# Fitting an antibody to a bacterial DNA alkylation repair enzyme

This site on a bacterial DNA alkylation repair enzyme posed a mixed chemical problem. Lysines and arginines lay among aromatic rings and a few acidic groups, so an antibody had to cover nonpolar surfaces without leaving buried charges unpaired. All structures and binding outcomes here were computed, not measured.

Target sequence: MGFFANSKHGLAKAFEWSKHENEFIKRAGFVIMAAYGFADKAAGNEVFEQFFPVIEREANDDRIYVKKAVNWTLRNVGKRNVDLKKRAIVVAKRILAINSKSAKWIAKNAINELEKPDVNILNYPRNIYKPALLRVNR

Starting antibody Fv: VH: EVKLVESGGGLVKPGGSLKLSCAASGFEVDDYNMSWIRQTPEKRLEWVATINEMFDDTYYPDSVKGRFTISKDNARNTLYLQMSSLRSGDTALYYCTREDSAGNAFDVWGQGTTVTVSS VL: DVLMTQTPLSLPVSLGDQASISCRSSQSVLSDNGVNALEWYLQKPGQSPKLLIYKASYRHSGVPDRFSGSGSGTDFTLKISRVEAEDLGVYYCFQGLDSPLTFGSGTKLEIK

Here is the predicted structure of the unmutated complex.
């Protein structure tokens, strides 16, 4: 994930997969976006603004692994800096209005984290939870 | 109110098996990293197992890997620890814990259930 | 395995005293993201452990401000500015960075 998250080919693939009907392919699309959010510290906000419509579009997918990956992507983008945090909270509030159990959970979970005063991208402390692929380029 | 209640502990012989349960209320177990932590008779705290909320990945120390299995039942909102090939060193008070999503710390603990492995 | 060494093992105090507990890890618990994966827990007599401090220095919700954590890398300190009776019990530090996740042996805070 670290290698693919730092390349434009990997990001284009992630957008393609985010539309896929297969639960695990769609999850992989969002996992790549989420990993990009914390791995590419130099990317400008305009890259991540493209993620918000995709997150909002898929927020009503109740399949467990898609729901969690969509939520993770929203939180990682919102943790990058103050501007993206404000934007992510606005998007979360729109998602909260969607009449879907997954959308309500995604939104409430994201707002709860992003409104804490100590939250930022540096809040990824446990190596035990990083996927093995995120460690490939160490 | 957020609450965790463990059950299923007891006396078991070495080599035996036991399944612990942890009933959660006030939150969905599927939405949090959940763990088992044990306290030995010497009062040492030992991490035993974690199930990750993101992809249900499971994690164990080498001391229990292959013998213990953490799992959950979302319909019952319950976490489990299946223990097999039990040894006297597994004698402990077993706590169920929830991890705080923002800080990745154990912010909710049950009261524990006791497992005694004795011949 | 990351060994967590606490000192002292027993700390007798009078109520109102300042208390200071040390935790040293055999390896750095500072993550690649610059966060110390170090937590402090209090276990009062007959109770389950409760979270006090996470990320070395952040108080968990509802924890009094007389508790403060400090340190980075391998050396960490928990301070209690004015010990109250409700603070008595066993304090454990914990590293949550690398498997196996490990606790310190505990420090018992007790009345002289």
């Amino acid at each position: 994930m670290g290698f693919f998250a730092n390349s434009k080919h990997g990001l284009a693939k992630a957008f393609e997969w985010s539309k896929h009907e297969n639960e695990f392919i769609k999850r992989a699309g969002f996992v790549i976006m989420a990993a990009y959010g914390f791995a590419d510290k130099a990317a400008g906000n305009e890259v991540f603004e493209q993620f918000f419509p995709v997150i909002e579009r898929e927020a009503n997918d109740d399949r467990i692994y898609v729901k969690k990956a969509v939520n993770w992507t929203l939180r990682n983008v919102g943790k990058r800096n103050v501007d993206l945090k404000k934007r992510a909270i606005v998007v979360a509030k729109r998602i909260l209005a969607i009449n879907s159990k997954s959308a309500k959970w995604i939104a409430k979970n994201a707002i709860n984290e992003l409104e804490k005063p100590d939250v930022n991208i540096l809040n990824y402390p446990r190596n035990i939870y990083k996927p093995a692929l995120l460690r490939v380029n160490r | 109110e957020v609450k965790l209640v463990e059950s299923g502990g007891g006396l078991v012989k070495p080599g035996g098996s036991l399944k612990l349960s942890c009933a959660a209320s006030g939150f969905e177990v599927d939405d949090y990293n959940m763990s088992w932590i044990r306290q030995t008779p010497e009062k040492r705290l030992e991490w035993v197992a974690t199930i990750n909320e993101m992809f249900d990945d499971t994690y164990y120390p080498d001391s229990v890997k292959g013998r213990f299995t953490i799992s959950k039942d979302n319909a019952r909102n319950t976490l489990y620890l299946q223990m097999s090939s039990l040894r006297s060193g597994d004698t402990a008070l077993y706590y169920c814990t929830r991890e705080d999503s923002a800080g990745n710390a154990f912010d909710v603990w049950g009261q524990g259930t006791t497992v005694t492995v004795s011949s | 395995d990351v060994l967590m060494t606490q000192t002292p093992l027993s700390l007798p105090v009078s109520l109102g005293d300042q208390a200071s507990i040390s935790c040293r890890s055999s390896q750095s618990v500072l993550s690649d993201n610059g966060v110390n994966a170090l937590e402090w827990y209090l276990q009062k007599p007959g109770q389950s452990p409760k979270l006090l401090i996470y990320k070395a220095s952040y108080r968990h919700s509802g924890v009094p401000d007389r508790f403060s954590g400090s340190g980075s890398g391998t050396d960490f300190t928990l301070k209690i500015s004015r010990v109250e009776a409700e603070d008595l019990g066993v304090y454990y530090c914990f590293q949550g960075l690398d498997s196996p996740l490990t606790f310190g042996s505990g420090t018992k805070l007790e009345i002289k």

Numbering ran sequentially along each chain. Each candidate was compared with the parent sequence, the best design up to that point.

## The target's loop and adjoining helix

The prediction for light-chain Y58R+G96F was weaker binding. Y58 had rested against target D118, and the G96 backbone had hydrogen-bonded to target R126. A ring in place of glycine might have crowded that spot, but the candidate had no reliable pose in which to check this.

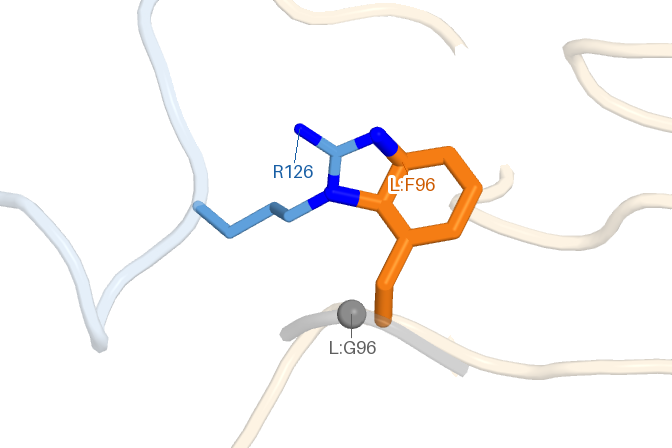
Light-chain G96F near target R126, with the old residue gray, the new one orange and the target blue. Only one of the repeated predictions is pictured each time, with dashes for its possible hydrogen bonds; a bond that most other predictions lack is treated as absent in the text.

For binding to the target, light-chain N33F+E39S was predicted to be strongly detrimental. N33 had touched target L122 and hydrogen-bonded to the backbone of target Y124, while E39 had formed a salt bridge with target R126. Both polar groups were removed, and no dependable pose emerged to show which mattered more.

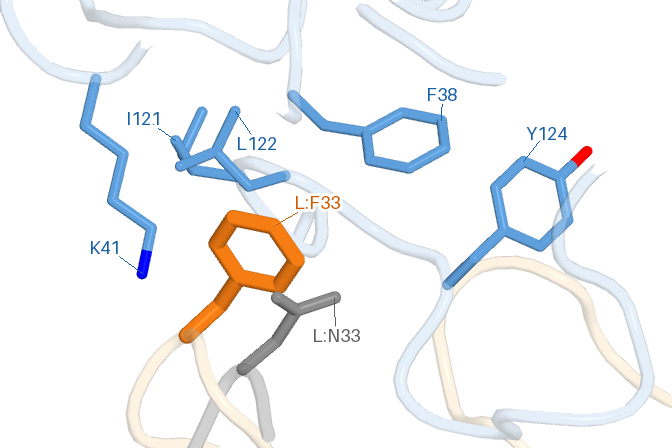
Light-chain N33F among target F38, K41, L122 and Y124.

Our calculations indicated that heavy-chain A102R + light-chain L97M was neutral toward complex formation. A102 had touched target K116; the arginine paired with target D118 but brought a like charge beside K116, which lost its bridge to heavy-chain D100. These effects may have cancelled. M97 preserved the backbone hydrogen bond to target N127. Neither replacement was kept.

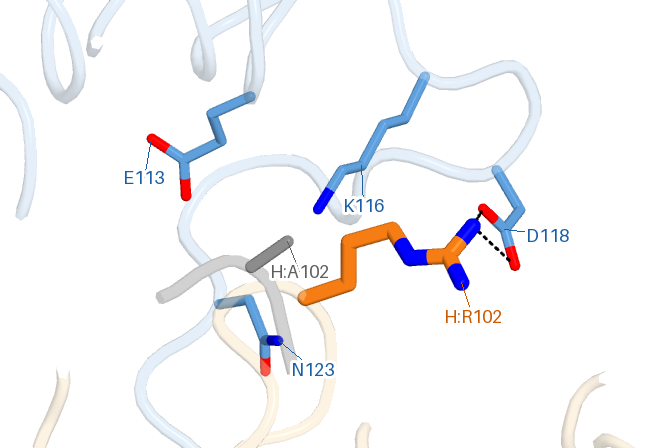
Heavy-chain A102R with target E113, K116, D118 and N123.

With heavy-chain N52E + light-chain Y58F, predicted binding was flat, and the parent sequence stayed. The glutamate lay against target Y129, which the asparagine had only grazed, while the phenylalanine maintained contact with target D118. Heavy-chain A102 and N104 lost some packing, possibly offsetting any gain.

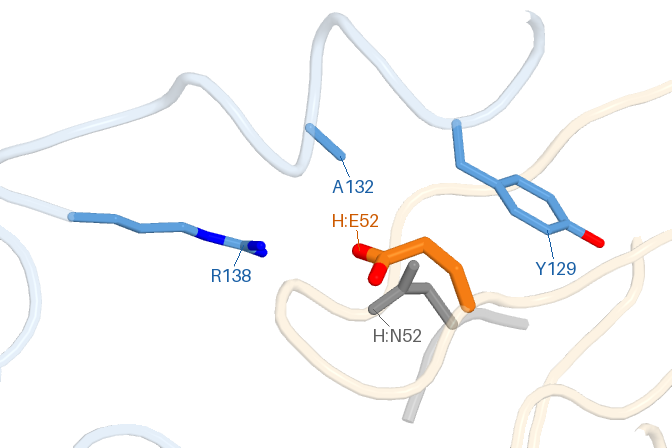
Heavy-chain N52E near target Y129, A132 and R138.

Heavy-chain E99V+A105D was detrimental to modelled binding. In CDR-H3, E99 had formed a salt bridge with target R126 and a hydrogen bond with target Y129, neither of which a valine side chain could supply. An acid at 105, where alanine had brushed R126, apparently did not compensate, though the pose was uncertain.

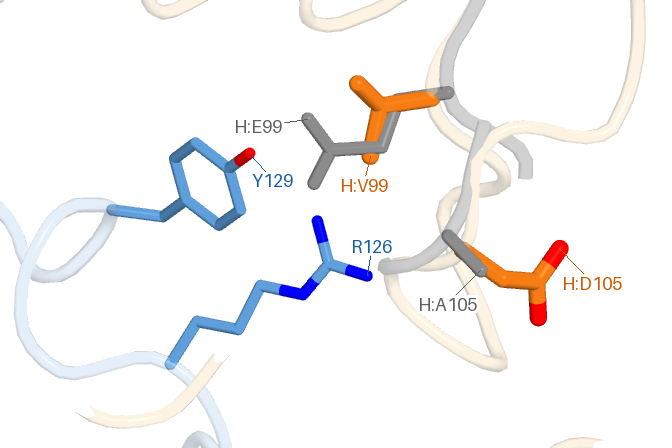
Heavy-chain E99V+A105D beside target R126 and Y129.

## Around target W72 and Y129

The calculations found heavy-chain M54W + light-chain V35M neutral toward complex formation, and it was set aside. The larger side chains met the same target residues as before, W72 and N123 respectively. Meanwhile, CDR-H3 gave up contacts with target K116 and P125.

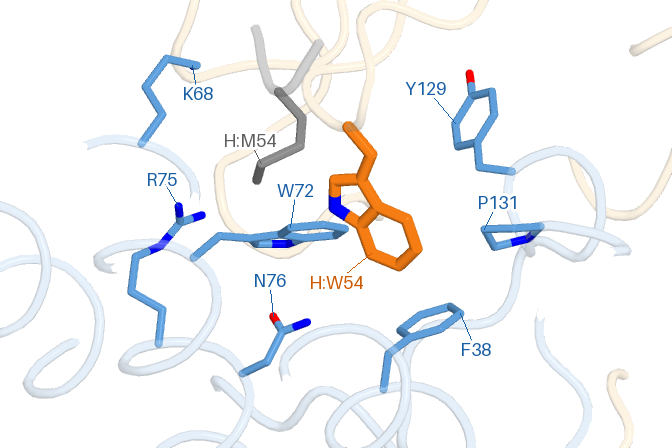
Heavy-chain M54W among target K68, W72, R75 and Y129.

Predicted binding went down with heavy-chain N33R + light-chain Y54F. N33 had sat against target Y129, and Y54 had hydrogen-bonded to target D118. The long, charged arginine may have fitted poorly, but without a trustworthy pose its effect could not be separated from the loss of the tyrosine hydroxyl.

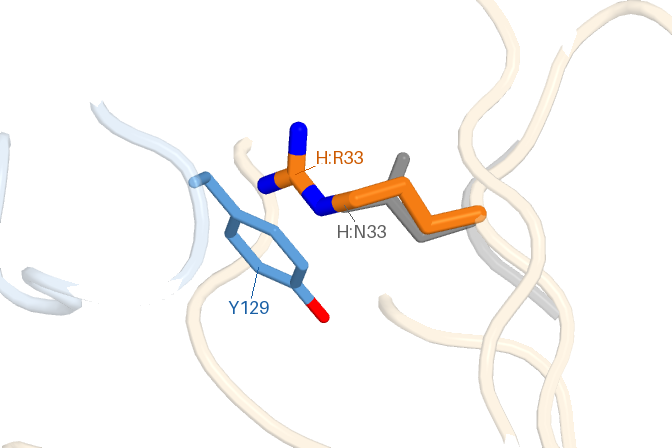
Heavy-chain N33R near target Y129, overlaid on the parent sequence's pose.

## The heavy-chain loops, from target D118 to W105

Heavy-chain G103R + light-chain Y54I was predicted to be beneficial for binding. G103 had scarcely reached target P125, whereas the arginine formed a salt bridge with target D118. The isoleucine gave up the tyrosine's hydrogen bond to that same acid, so exchanging a neutral partner for a charged one plausibly helped. Heavy-chain S101 also gained hydrogen bonds to target R75 and E113. This candidate became the parent sequence.

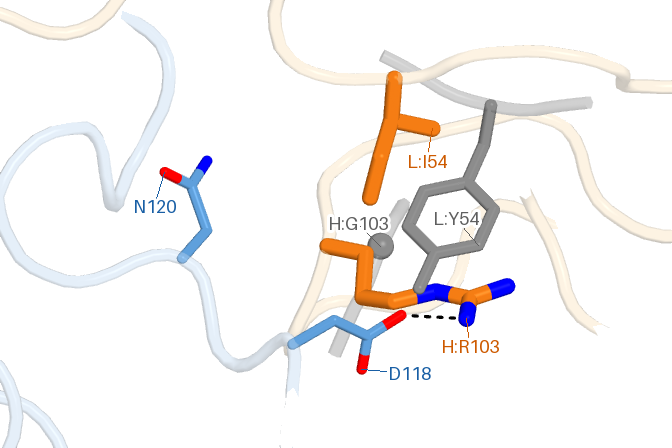
Heavy-chain G103R + light-chain Y54I with target D118 and N120.

Our calculations indicated that heavy-chain M54Q+R103D disfavored complex formation. Glutamine still touched target W72, though with a more polar side chain. The aspartate replaced the salt bridge to target D118 with a pairing of like charges, a likely contributor to the decline.

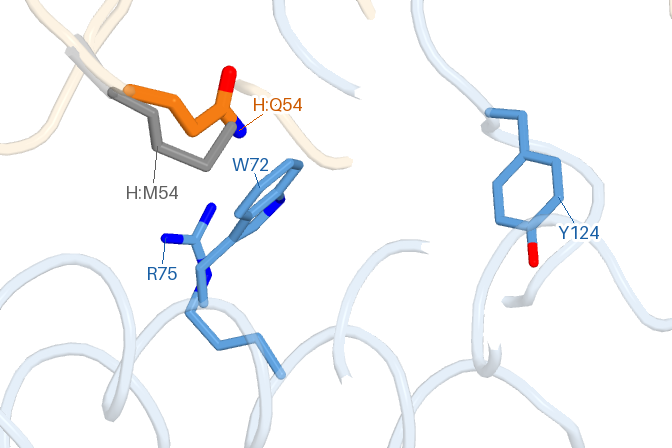
Heavy-chain M54Q beside target W72, R75 and Y124.

For heavy-chain D31E+M54I, predicted binding was up, and both replacements were carried forward. D31 had only skimmed target W105 in the parent sequence; glutamate hydrogen-bonded to it, perhaps through its extra reach. Isoleucine kept a nonpolar surface against target W72. Target K68 gained a salt bridge with heavy-chain D56 and lost a hydrogen bond to the heavy-chain D30 backbone.

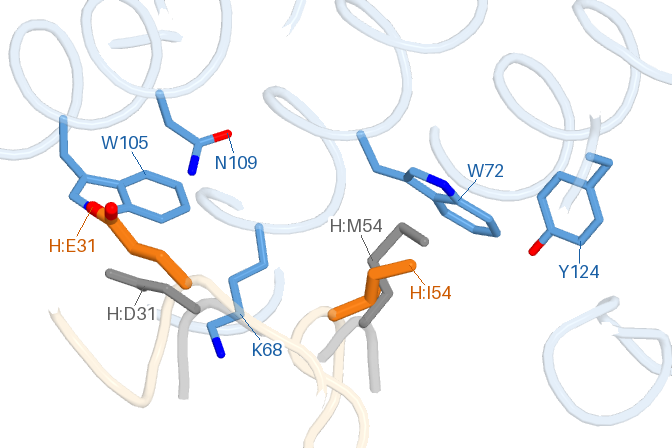
Heavy-chain D31E+M54I with target K68, W72, W105 and N109.

Heavy-chain E99W+A102N was severely detrimental to computed binding. It removed the carboxylate that had engaged target R126 and Y129, along with the alanine lying against target V119. No credible pose resulted, but the outcome echoed the earlier loss of E99.

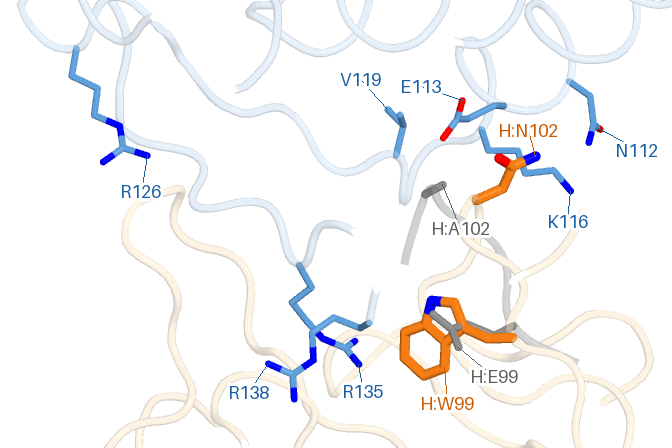
Heavy-chain E99W+A102N near target K116, V119 and R126.

In the calculations, heavy-chain E31Y+A102K disfavored complex formation. Tyrosine traded the hydrogen bond to target W105 for packing against target W105 and N109. Lysine hardly met target V119, where alanine had packed, and heavy-chain S101 lost its bond to target E113. The added packing seemed not to repay these losses.

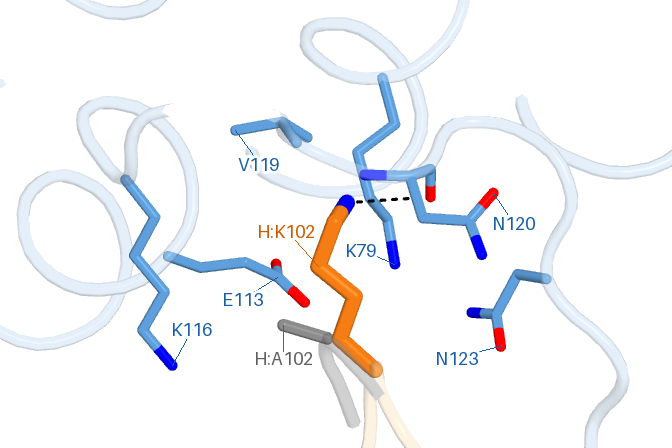
Heavy-chain A102K among target E113, K116, V119 and N123.

## CDR-L1 and the base of CDR-H3

The prediction for heavy-chain F106W + light-chain S31D was stronger binding, making it the parent sequence. The contacts did not readily explain why. F106 had just grazed target R126, and tryptophan found no stable target partner; S31 had lacked one, and aspartate only brushed target N123. Elsewhere, heavy-chain S101 gained packing against target Y124, while contacts with target R75, N127 and I128 were lost.

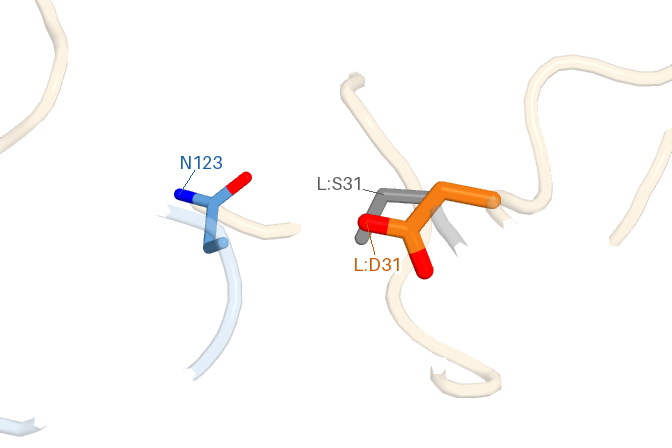
Light-chain S31D near target N123.

## CDR-H1 and CDR-H2 against the helices

For binding to the target, heavy-chain E31D+I54D was predicted to be highly detrimental. D31 kept the hydrogen bond to target W105 and added one to target N109. D54 still touched target W72, now hydrogen-bonding to it and pairing with target R75. The new bonds did not account for the decline; one possibility was that stripping water from a charge beside W72 cost more than they returned.

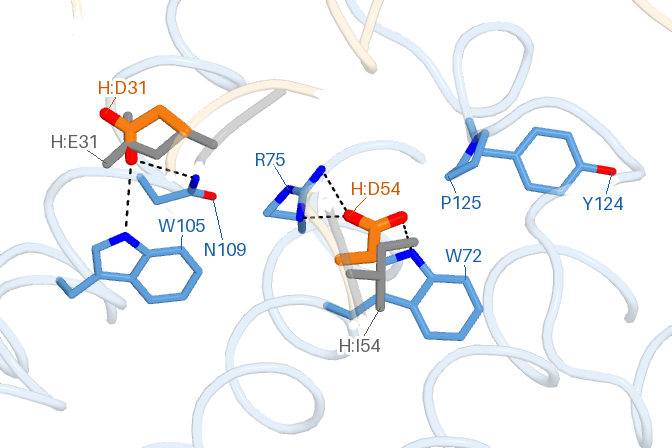
Heavy-chain E31D+I54D with target W72, R75, W105 and N109.

Our calculations indicated that heavy-chain N33T+I54F disfavored complex formation. Threonine retained contact with target Y129, and phenylalanine reached target Y124 as well as W72. However, neighboring heavy-chain F55 lost its packing against target K68 and A69, suggesting that the added ring disturbed it.

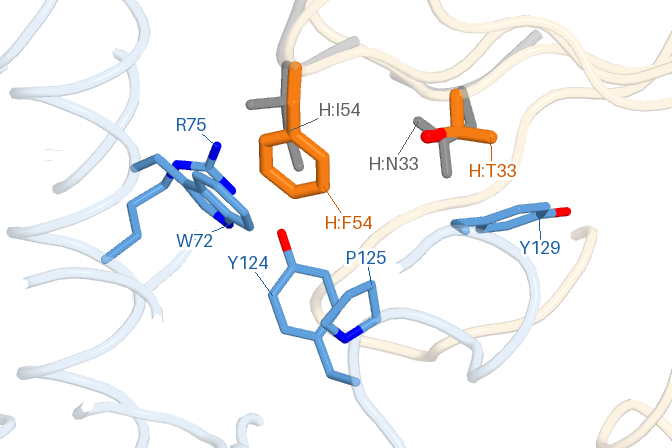
Heavy-chain N33T+I54F with target W72, Y124 and Y129.

## The interface as a whole

The best design carried heavy-chain D31E+M54I+G103R+F106W and light-chain S31D+Y54I. Its predicted binding was far better than that of the starting antibody, and its interface was modelled with confidence.

Final sequence: VH: EVKLVESGGGLVKPGGSLKLSCAASGFEVDEYNMSWIRQTPEKRLEWVATINEIFDDTYYPDSVKGRFTISKDNARNTLYLQMSSLRSGDTALYYCTREDSARNAWDVWGQGTTVTVSS VL: DVLMTQTPLSLPVSLGDQASISCRSSQSVLDDNGVNALEWYLQKPGQSPKLLIIKASYRHSGVPDRFSGSGSGTDFTLKISRVEAEDLGVYYCFQGLDSPLTFGSGTKLEIK

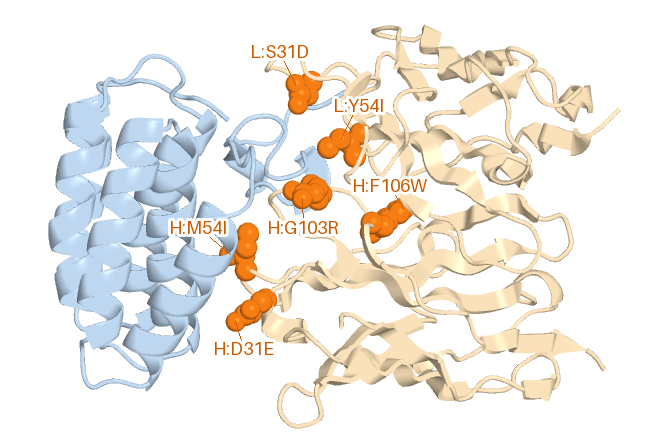
The final complex, with the target pale blue, the antibody pale orange and the replaced side chains as orange spheres.

The predictions favored acids facing the target's basic residues: heavy-chain E99 and light-chain E39 at R126, heavy-chain D30 and D56 at K68, and heavy-chain D100 at K116. Around target W72, they favored the nonpolar heavy-chain I54 and F55, and at target W105, a hydrogen-bonding heavy-chain E31. Candidates with arginine at heavy-chain 103 fared better than those with glycine or aspartate, although its bridge to target D118 was not among the final contacts.

The predictions argued against removing the acids at target R126, placing polar or charged groups at heavy-chain 54, or replacing N33 in either chain. Candidates with rings at heavy-chain 54 or larger residues at heavy-chain 102 brought no gain. Because replacements always came in pairs, each single-position preference remained an inference.